# Antibody replacements against a glyoxalase-family protein

The surface this antibody Fv covers combines β-strands, nearby helices and connecting loops, with nonpolar patches lying among charged side chains. It belongs to a glyoxalase/fosfomycin resistance/dioxygenase domain-containing protein from Propionibacteriaceae.

Target sequence: MQTYLAPYVHYTTNCAAEAFAAYGKVFGAEPVILRGTDMPGGTPPGAEELVVHAQLKTDDFTLYGSDDCMGTQTPMQGFEVCIFADDTAQTRGWFEQLSADGAEVHVPLAEQPWGSVYGQFTDRFGLTWAFNLDTPGT

Starting design: VH: QVQLVQSGAEVKKPGASVKVSCKASGYTFTDSYMHWVRQAPGQGLEWMGRIDPEDGVTKYAPRLQDRVTMTRDTSTSTVYMELSSLRSEDTAVYYCARHDVETGEEYWGQGTTVTVSS VL: DVVMTQSPLSLPVTLGQPASISCKSSQSDDDFYPDILIHWFQQRPGQSPRRLIYKLSNRDSGVPDRFSGSGSGTDFTLKISRVEAEDVGVYYCMQNDDQLETFGQGTRLEIK

Computed backbone of the complex, before any changes:
Amino acid sequence: MQTYLAPYVHYTTNCAAEAFAAYGKVFGAEPVILRGTDMPGGTPPGAEELVVHAQLKTDDFTLYGSDDCMGTQTPMQGFEVCIFADDTAQTRGWFEQLSADGAEVHVPLAEQPWGSVYGQFTDRFGLTWAFNLDTPGT
Amino acid sequence: QVQLVQSGAEVKKPGASVKVSCKASGYTFTDSYMHWVRQAPGQGLEWMGRIDPEDGVTKYAPRLQDRVTMTRDTSTSTVYMELSSLRSEDTAVYYCARHDVETGEEYWGQGTTVTVSS
Amino acid sequence: DVVMTQSPLSLPVTLGQPASISCKSSQSDDDFYPDILIHWFQQRPGQSPRRLIYKLSNRDSGVPDRFSGSGSGTDFTLKISRVEAEDVGVYYCMQNDDQLETFGQGTRLEIK
């Protein structure tokens, strides 16, 4: 087994299916969505229509998530997922698409004193993203 | 009534290209990926790739990615699969298919026979 | 690259008897719920394929309850509790992983 690390995000507004569908459109990957009724061991009480597991595997990263199936999660705070990439039309497009419609932009995507193009926002689903983009080939 | 209607049979020479169409009706065309799967005579199914009809973004099987192109025309609800540099091994029935595990919906076209012969 | 290996490749069965088709994935990685990416397809003679089972064990609409899917890890099984004449055809497992679809080589089910 190869050791790896990936974010696992819990959506307290129970929007994981909508969130992963939107991310899949942005990154060009089809998410896998499992609902309570998809579980081989039977349906957990109260979770029949909730997303118990979501995954998005792109060429570059993996993101996991779920709805708040136990009702015990709090809104996401104190972390962000950060994309480090070349500054291209595609990677700027990722920022623009994810930060559209109902996002709270904390740092507009712009060149910073250290030379990178940087931006940060909380998307409409409650996940905070940061982008650090550098000139291709450097 | 969901239908996927494919273009007719094709006979091609090695080195040519073929473009197969798949016209969708009975559902919102942009709501689901369209997949292409082929089957050589007496052989199993081989997934070729898929296209998102909404934005045209594709994913291809690594074995075919240098020769296959998928496109769509949203005004006619039609997807296309083009395979270039044809070889005799490309003789197959080519299917379009709509997979949708979120709604439990699955539909296949009737298949298009492509024959590559010298 | 994922390889899906089916056994048997040819399955003669008596009407009314059970049938069992095995599918093994070459993927050994421990991802969350990798066995849920397994689907089963049927192709009757002269017809396009159709999906029977999705996400390991869910029957598609209109699929009789004599069909069931199960398994875990890399080992998966399609069962037909009582084979009927219309079940003649070729059965394929398929894994959808890393956005790629990989079919098994097929199991031909025939009535003895």
């Amino acid at each position: 087994m190869q050791t790896y690390l990936a974010p696992y995000v819990h959506y307290t507004t129970n929007c994981a299916a909508e969130a992963f569908a939107a991310y899949g459109k942005v990154f060009g990957a089809e998410p896998v969505i499992l609902r309570g009724t998809d579980m081989p061991g039977g349906t957990p009480p109260g979770a029949e229509e909730l997303v118990v597991h979501a995954q998005l595997k792109t060429d570059d990263f993996t993101l996991y998530g779920s709805d708040d199936c136990m009702g015990t999660q709090t809104p996401m705070q104190g972390f962000e997922v950060c994309i480090f990439a070349d500054d291209t039309a595609q990677t700027r497009g990722w920022f623009e698409q994810l930060s559209a419609d109902g996002a709270e932009v904390h740092v507009p995507l712009a060149e910073q004193p250290w030379g990178s193009v940087y931006g940060q926002f909380t998307d409409r689903f409650g996940l905070t993203w940061a982008f650090n983009l550098d000139t291709p080939g450097t | 009534q969901v239908q996927l209607v494919q273009s007719g049979a094709e006979v091609k020479k090695p080195g040519a290209s073929v473009k197969v169409s798949c016209k969708a009706s009975g559902y919102t065309f942009t709501d689901s990926y369209m997949h292409w799967v082929r089957q050589a005579p007496g052989q199993g199914l081989e997934w070729m790739g898929r296209i998102d009809p909404e934005d045209g973004v594709t994913k291809y099987a690594p074995r075919l990615q240098d020769r296959v192109t998928m496109t769509r025309d949203t005004s006619t609800s039609t997807v296309y699969m083009e395979l270039s540099s044809l070889r005799s091994e490309d003789t197959a029935v080519y299917y379009c298919a709509r997979h949708d595990v979120e709604t439990g919906e699955e539909y296949w076209g009737q298949g298009t026979t492509v024959t590559v012969s010298s | 690259d994922v390889v899906m290996t089916q056994s048997p490749l040819s399955l003669p069965v008596t009407l009314g008897q059970p049938a069992s088709i095995s599918c093994k994935s070459s993927q050994s990685d421990d991802d969350f719920y990798p066995d849920i990416l397994i689907h089963w397809f049927q192709q009757r003679p002269g017809q396009s394929p159709r999906r029977l089972i999705y996400k390991l064990s869910n029957r598609d609409s209109g699929v009789p309850d004599r069909f069931s899917g199960s398994g875990s890890g890399t080992d998966f099984t399609l069962k037909i509790s009582r084979v009927e004449a219309e079940d003649v055809g070729v059965y394929y497992c398929m894994q959808n992983d890393d956005q790629l679809e990989t079919f098994g080589q097929g199991t031909r089910l025939e009535i003895k």

Every structure and outcome here reflects a computed view of the interface, not a laboratory measurement. Binder residues carry H: for the heavy chain or L: for the light chain, and target residues have no prefix. Numbering runs sequentially along each chain. Each step is made on, and compared with, the current lead, initially the starting design.

## Step 1: L:N58→S

Q: Is predicted binding lost with L:N58→S?

A: No, it is preserved in the model. In CDR-L2, asparagine only grazes T37 and D38, and the shorter serine grazes D38 alone, so there was probably little to lose. Elsewhere, L:D29 gains a salt bridge to K57 and L:D30 engages Y4, while L:F32 leaves Y64. The starting design remains the current lead.

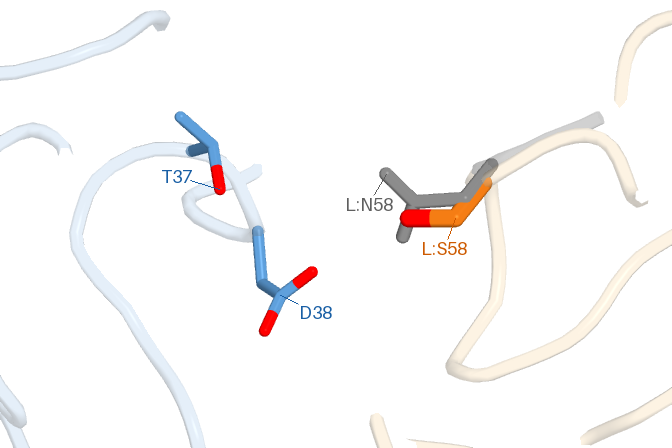
L:N58→S beside T37 and D38, with the old side chain gray, the new one orange and target residues blue. Throughout, dashed lines are the polar contacts of just the one model drawn; the text counts only contacts that most of the models share.

## Step 2: H:R50→T

Q: If we introduce H:R50→T, should we expect the binder to improve?

A: No, expect a decline. This CDR-H2 arginine makes only glancing contact with G28, A29 and E30, yet the threonine variant cannot be placed reliably on the target. A long, positive side chain may complement the acidic E30 or support the neighboring binder loops. Arginine stays.

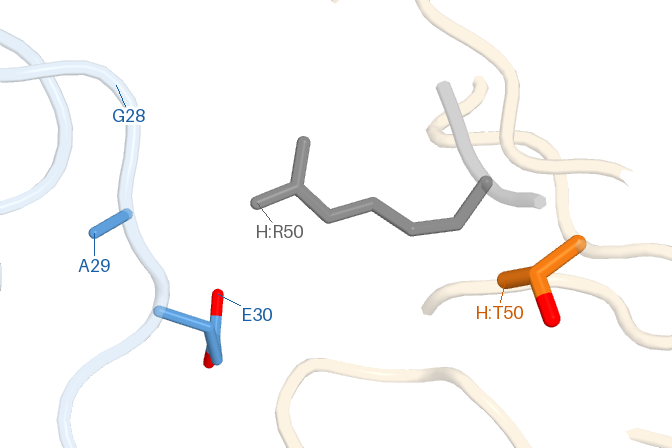
H:R50→T near target residues G28, A29 and E30.

## Step 3: L:N58→R and L:Q99→V

Q: Assume L:N58→R and L:Q99→V are introduced. Is binding predicted to drop?

A: Yes, it is predicted to drop. L:N58 is peripheral, but L:Q99 in CDR-L3 rests against A29 and hydrogen-bonds to the K57 backbone. Valine's side chain cannot make that bond, and arginine adds bulk and charge to CDR-L2. The variant has no dependable bound structure, and either replacement could be responsible. Neither is kept.

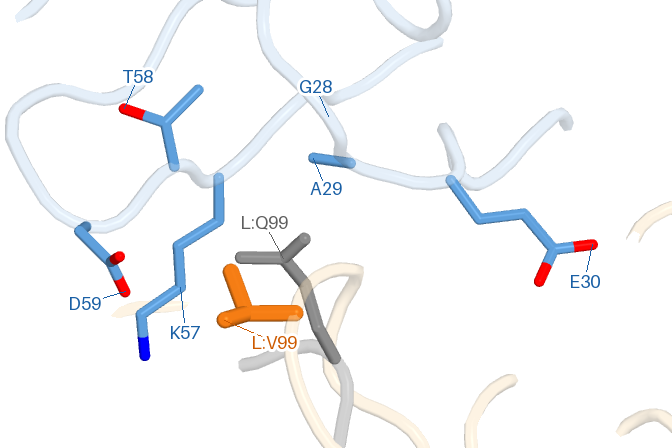
L:Q99→V with target residues G28 to E30 and K57 to D59.

## Step 4: H:E102→L and L:D98→S

Q: Is modelled binding lost with H:E102→L and L:D98→S?

A: No, the model shows a gain. In CDR-H3, glutamate lay against I33 and paired with R35. Leucine instead meets the helical alanines A17 and A21, a suitably nonpolar patch, while its backbone bonds to R35. In CDR-L3, an aspartate that merely brushed K57 becomes a serine bonded to the E30 backbone.

H:Y33, H:H35 and H:V101 also gain contacts along A29 to P31, although L:D97 loses its K57 salt bridge and L:Q99 leaves A29. The credit cannot be divided, and both replacements enter the current lead.

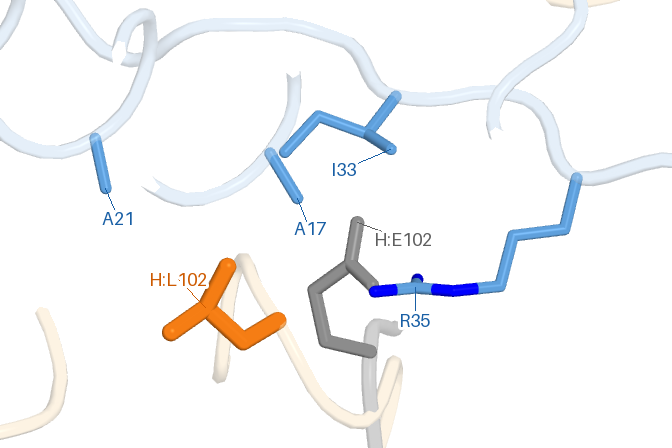
H:E102→L among target residues A17, A21, I33 and R35.

## Step 5: L:D29→L

Q: Should we expect a better binder with L:D29→L?

A: No, expect a steep decline. This CDR-L1 aspartate scarcely reaches M1, so its direct contacts do not explain why the variant lacks a reliable binding position. Aspartate may help shape the loop in a way leucine cannot. The current lead is unchanged.

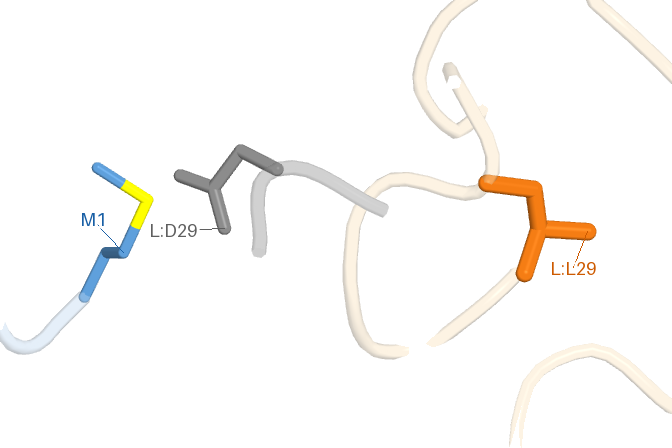
L:D29→L near M1, with the variant overlaid on the earlier design's pose.

## Step 6: H:E54→D

Q: Suppose H:E54→D is made. Is binding predicted to fall?

A: No, it is predicted to stay level. Shortening this CDR-H2 side chain by one carbon reduces its K25 salt bridge to a faint contact. That bridge appears dispensable, perhaps because H:D52 also offers K25 a negative charge. The replacement is not adopted.

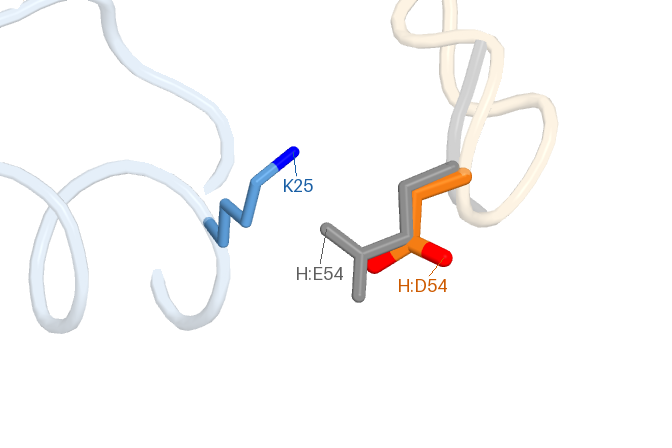
H:E54→D beside target residue K25.

## Step 7: L:S98→G

Q: Does L:S98→G cost any predicted binding?

A: No, the prediction holds steady. Serine hydrogen-bonds to the E30 backbone, and glycine does so through its own backbone, while L:Q99 gains a bond to D59. The serine side chain therefore seems optional here, though the current lead retains it.

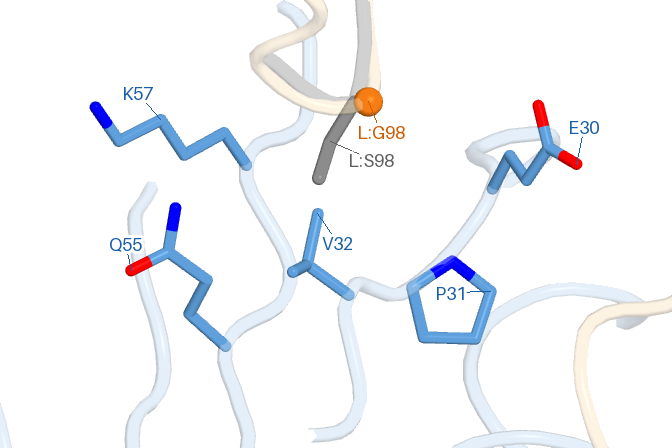
L:S98→G with target residues E30, P31, V32, Q55 and K57.

## Step 8: L:F32→W

Q: If we introduce L:F32→W, is improvement expected?

A: No, expect no meaningful change. In CDR-L1, phenylalanine nestles against Y8, H53 and Y64, whereas tryptophan keeps only H53. Neighboring binder residues also lose contacts with M1, M39 and Y64. The larger ring seems tolerated, though the contacts do not explain why these losses cost so little. It is not carried forward.

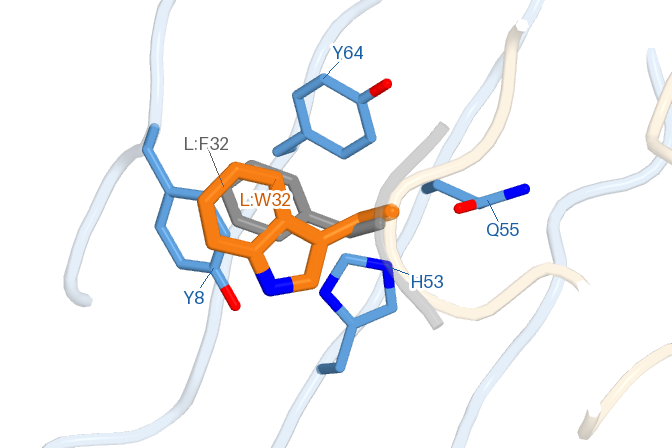
L:F32→W against target residues Y8, H53, Q55 and Y64.

## Step 9: H:E54→D and L:D29→H

Q: Assume H:E54→D and L:D29→H are combined. Is binding predicted to drop?

A: Yes, it is predicted to drop sharply. H:E54 paired with K25 and L:D29 skimmed M1, but the variant yields no trustworthy complex. Since H:E54→D alone was neutral, suspicion falls on the histidine. Together with step 5, this suggests that CDR-L1 depends on the size, charge or hydrogen bonding of L:D29. The pair is set aside.

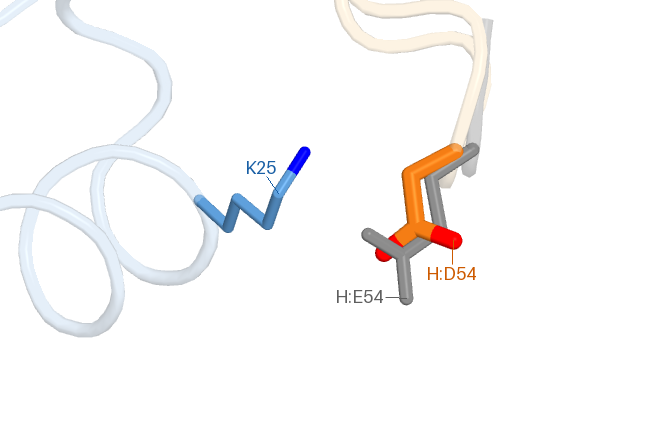
H:E54→D near K25, with the variant overlaid on the earlier design's pose.

## Step 10: L:F32→P and L:I36→Y

Q: Is predicted binding lost with L:F32→P and L:I36→Y?

A: No, a large gain is predicted. Both sit in CDR-L1. Proline keeps phenylalanine's contacts with H53 and Y64, gives up Y8, and may stiffen the loop. Where isoleucine touched V32 and L34, tyrosine spreads across L34, M39 and P40, a nonpolar surface suited to a broad ring.

Elsewhere, H:Y33 settles against P31, H:V57 against G28 and L:K55 against L34, while hydrogen bonds from H:R50, H:L102 and L:Q99 disappear. Neither replacement is tested alone, and they join the current lead together.

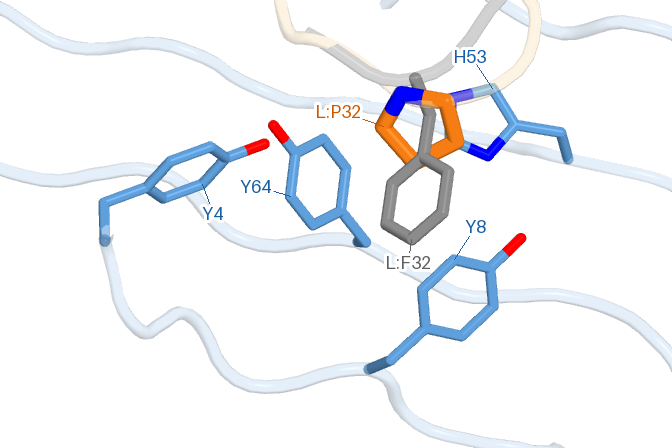
L:F32→P with target residues Y4, Y8, H53 and Y64.

## Step 11: H:E54→D

Q: If we introduce H:E54→D into this lead, should we expect improvement?

A: No, expect much the same binding. Glutamate now hardly touches K25, whereas aspartate lies against it, and H:Y33 loses its contact with P31. As in step 6, the length of this acid seems to matter little. Glutamate stays.

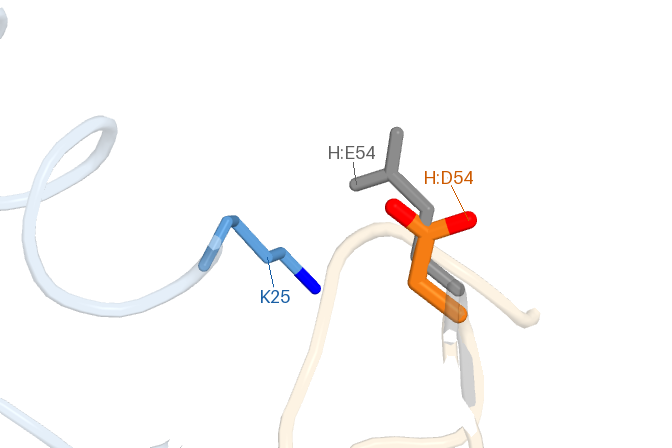
H:E54→D next to target residue K25.

## Step 12: L:D31→L and L:D97→G

Q: Suppose L:D31→L and L:D97→G are made. Is binding predicted to weaken?

A: Yes, a decline is predicted. Both aspartates form salt bridges with K57. L:D31 in CDR-L1 also hydrogen-bonds to Q55 and Y64, and L:D97 in CDR-L3 bonds to Q55 through its backbone. Leucine offers only packing against H53 and Q55, and glycine makes no lasting contact.

Among other shifts, L:D30 picks up a bridge to K57, but this apparently cannot replace the polar network. Both aspartates are retained.

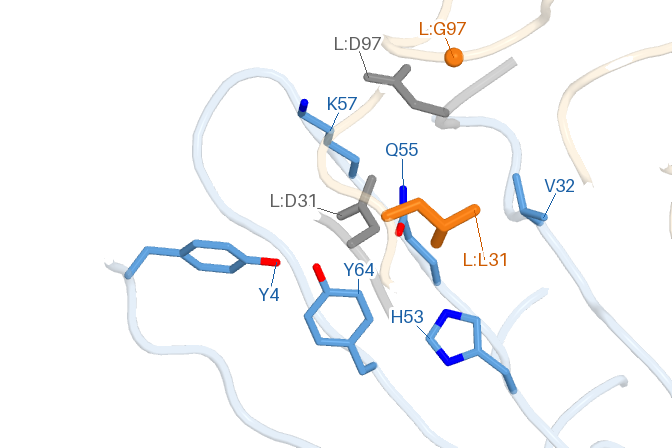
L:D31→L and L:D97→G around target residues H53, Q55, K57 and Y64.

## Step 13: H:Y33→H and L:P32→Q

Q: Is computed binding lost with H:Y33→H and L:P32→Q?

A: Yes, it declines greatly in the model. H:Y33 in CDR-H1 covers A29, E30 and P31 and bonds to the A29 backbone, while L:P32 sits against H53 and Y64. Histidine has less reach than tyrosine, and glutamine is more flexible and polar than proline. Either could matter, but the variant's placement is too uncertain to show new contacts. Neither is adopted.

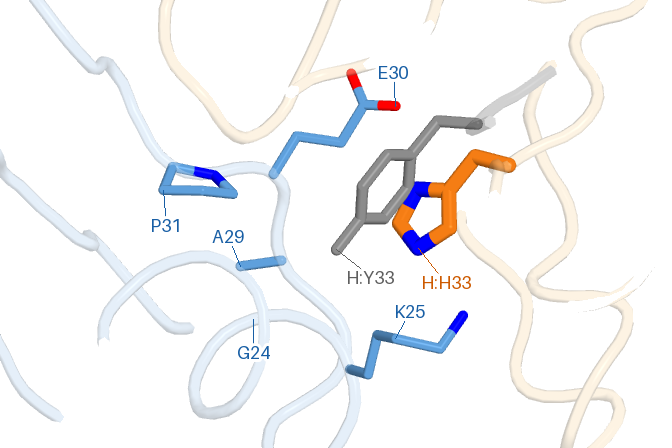
H:Y33→H near target residues G24, K25, A29, E30 and P31.

## Step 14: H:V57→G

Q: Should we expect H:V57→G to improve the binder?

A: No, expect little difference. This CDR-H2 valine leans on G28, and glycine has no persistent target contact. A few light-chain contacts also lapse, but H:R50 regains a bond to the G28 backbone, which may partly compensate. The current lead is unchanged.

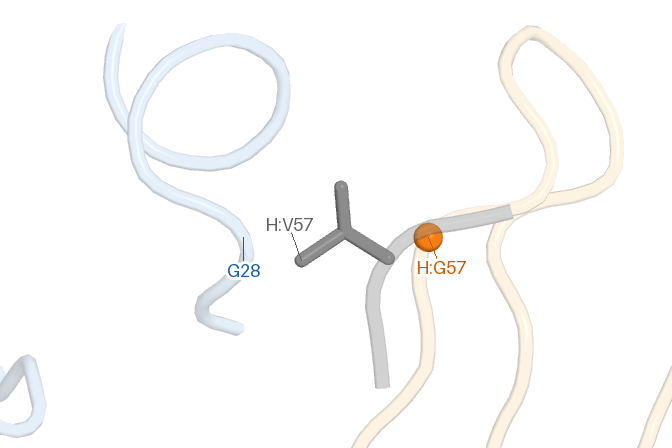
H:V57→G beside target residue G28.

## Step 15: L:E101→R

Q: Assume L:E101→R is introduced. Is binding predicted to drop?

A: No, it is predicted to rise. Glutamate in CDR-L3 placed a negative charge close to the likewise negative E30, and arginine forms a salt bridge there instead. With no other contact changes, turning repulsion into attraction is the likely explanation. The replacement enters the current lead.

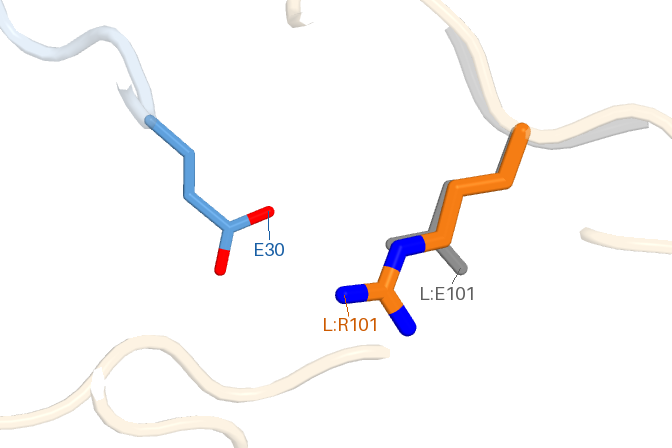
L:E101→R facing target residue E30.

## Step 16: H:D55→T and H:V57→L

Q: Is predicted binding lost with H:D55→T and H:V57→L?

A: No, a gain is predicted. In CDR-H2, aspartate only skirted K25, whereas threonine rests against it, and leucine keeps valine's contact with G28. H:E54 also closes on K25, while H:L102 leaves A21. A snugger fit around the lysine's hydrocarbon stem may help, although the two effects cannot be separated. Both are carried forward.

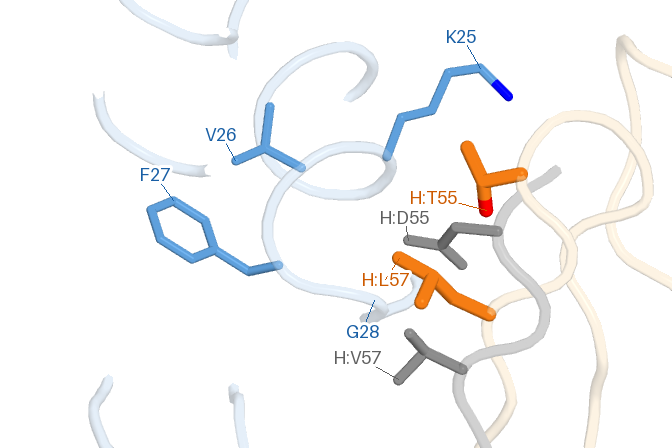
H:D55→T and H:V57→L alongside target residues K25, V26, F27 and G28.

## The resulting design

The best design overall carries H:D55→T, H:V57→L, H:E102→L, L:F32→P, L:I36→Y, L:D98→S and L:E101→R. It is predicted to bind far better than the starting design, and its interface is modelled with confidence.

Final sequence: VH: QVQLVQSGAEVKKPGASVKVSCKASGYTFTDSYMHWVRQAPGQGLEWMGRIDPETGLTKYAPRLQDRVTMTRDTSTSTVYMELSSLRSEDTAVYYCARHDVLTGEEYWGQGTTVTVSS VL: DVVMTQSPLSLPVTLGQPASISCKSSQSDDDPYPDYLIHWFQQRPGQSPRRLIYKLSNRDSGVPDRFSGSGSGTDFTLKISRVEAEDVGVYYCMQNDSQLRTFGQGTRLEIK

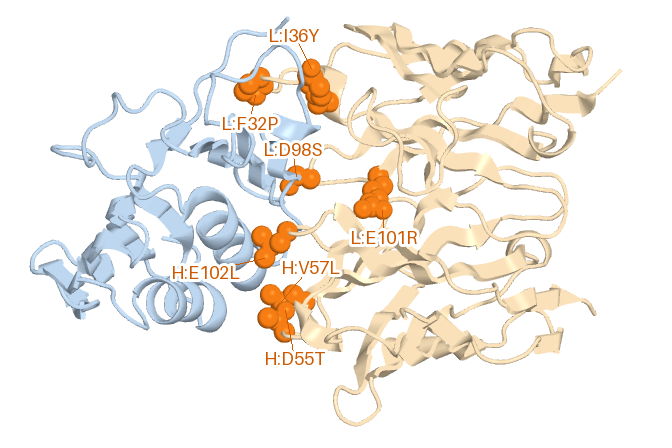
The whole final complex, with the target pale blue, the binder pale orange and side chains that differ from the start as orange spheres.

## What this target wants from a binder

Around E30, the predictions favor positive charge and hydrogen-bond donors. L:R101 supplies a salt bridge, the only gain traced to a single replacement. H:H35 and H:H99 add hydrogen bonds, while H:Y33 and H:R50 cover the loop. At Q55, K57 and Y64, the favored arrangement is polar, with aspartates at L:31 and L:97 and a small residue at L:98.

For packing, the predictions favor three pairs, each supported only as a pair. Proline at L:32 and tyrosine at L:36 meet the H53 and L34 patches. Leucine at H:102, near A17, comes with serine at L:98. Threonine at H:55 and leucine at H:57 fit against K25 and G28. Either acid serves at H:54.

The predictions argue against an acid at L:101, threonine at H:50, and removing the L:D31 and L:D97 side chains together. They also disfavor H:Y33→H with L:P32→Q, and L:N58→R with L:Q99→V. Finally, they favor keeping L:D29, a reminder that a residue with almost no target contact may still be costly to replace.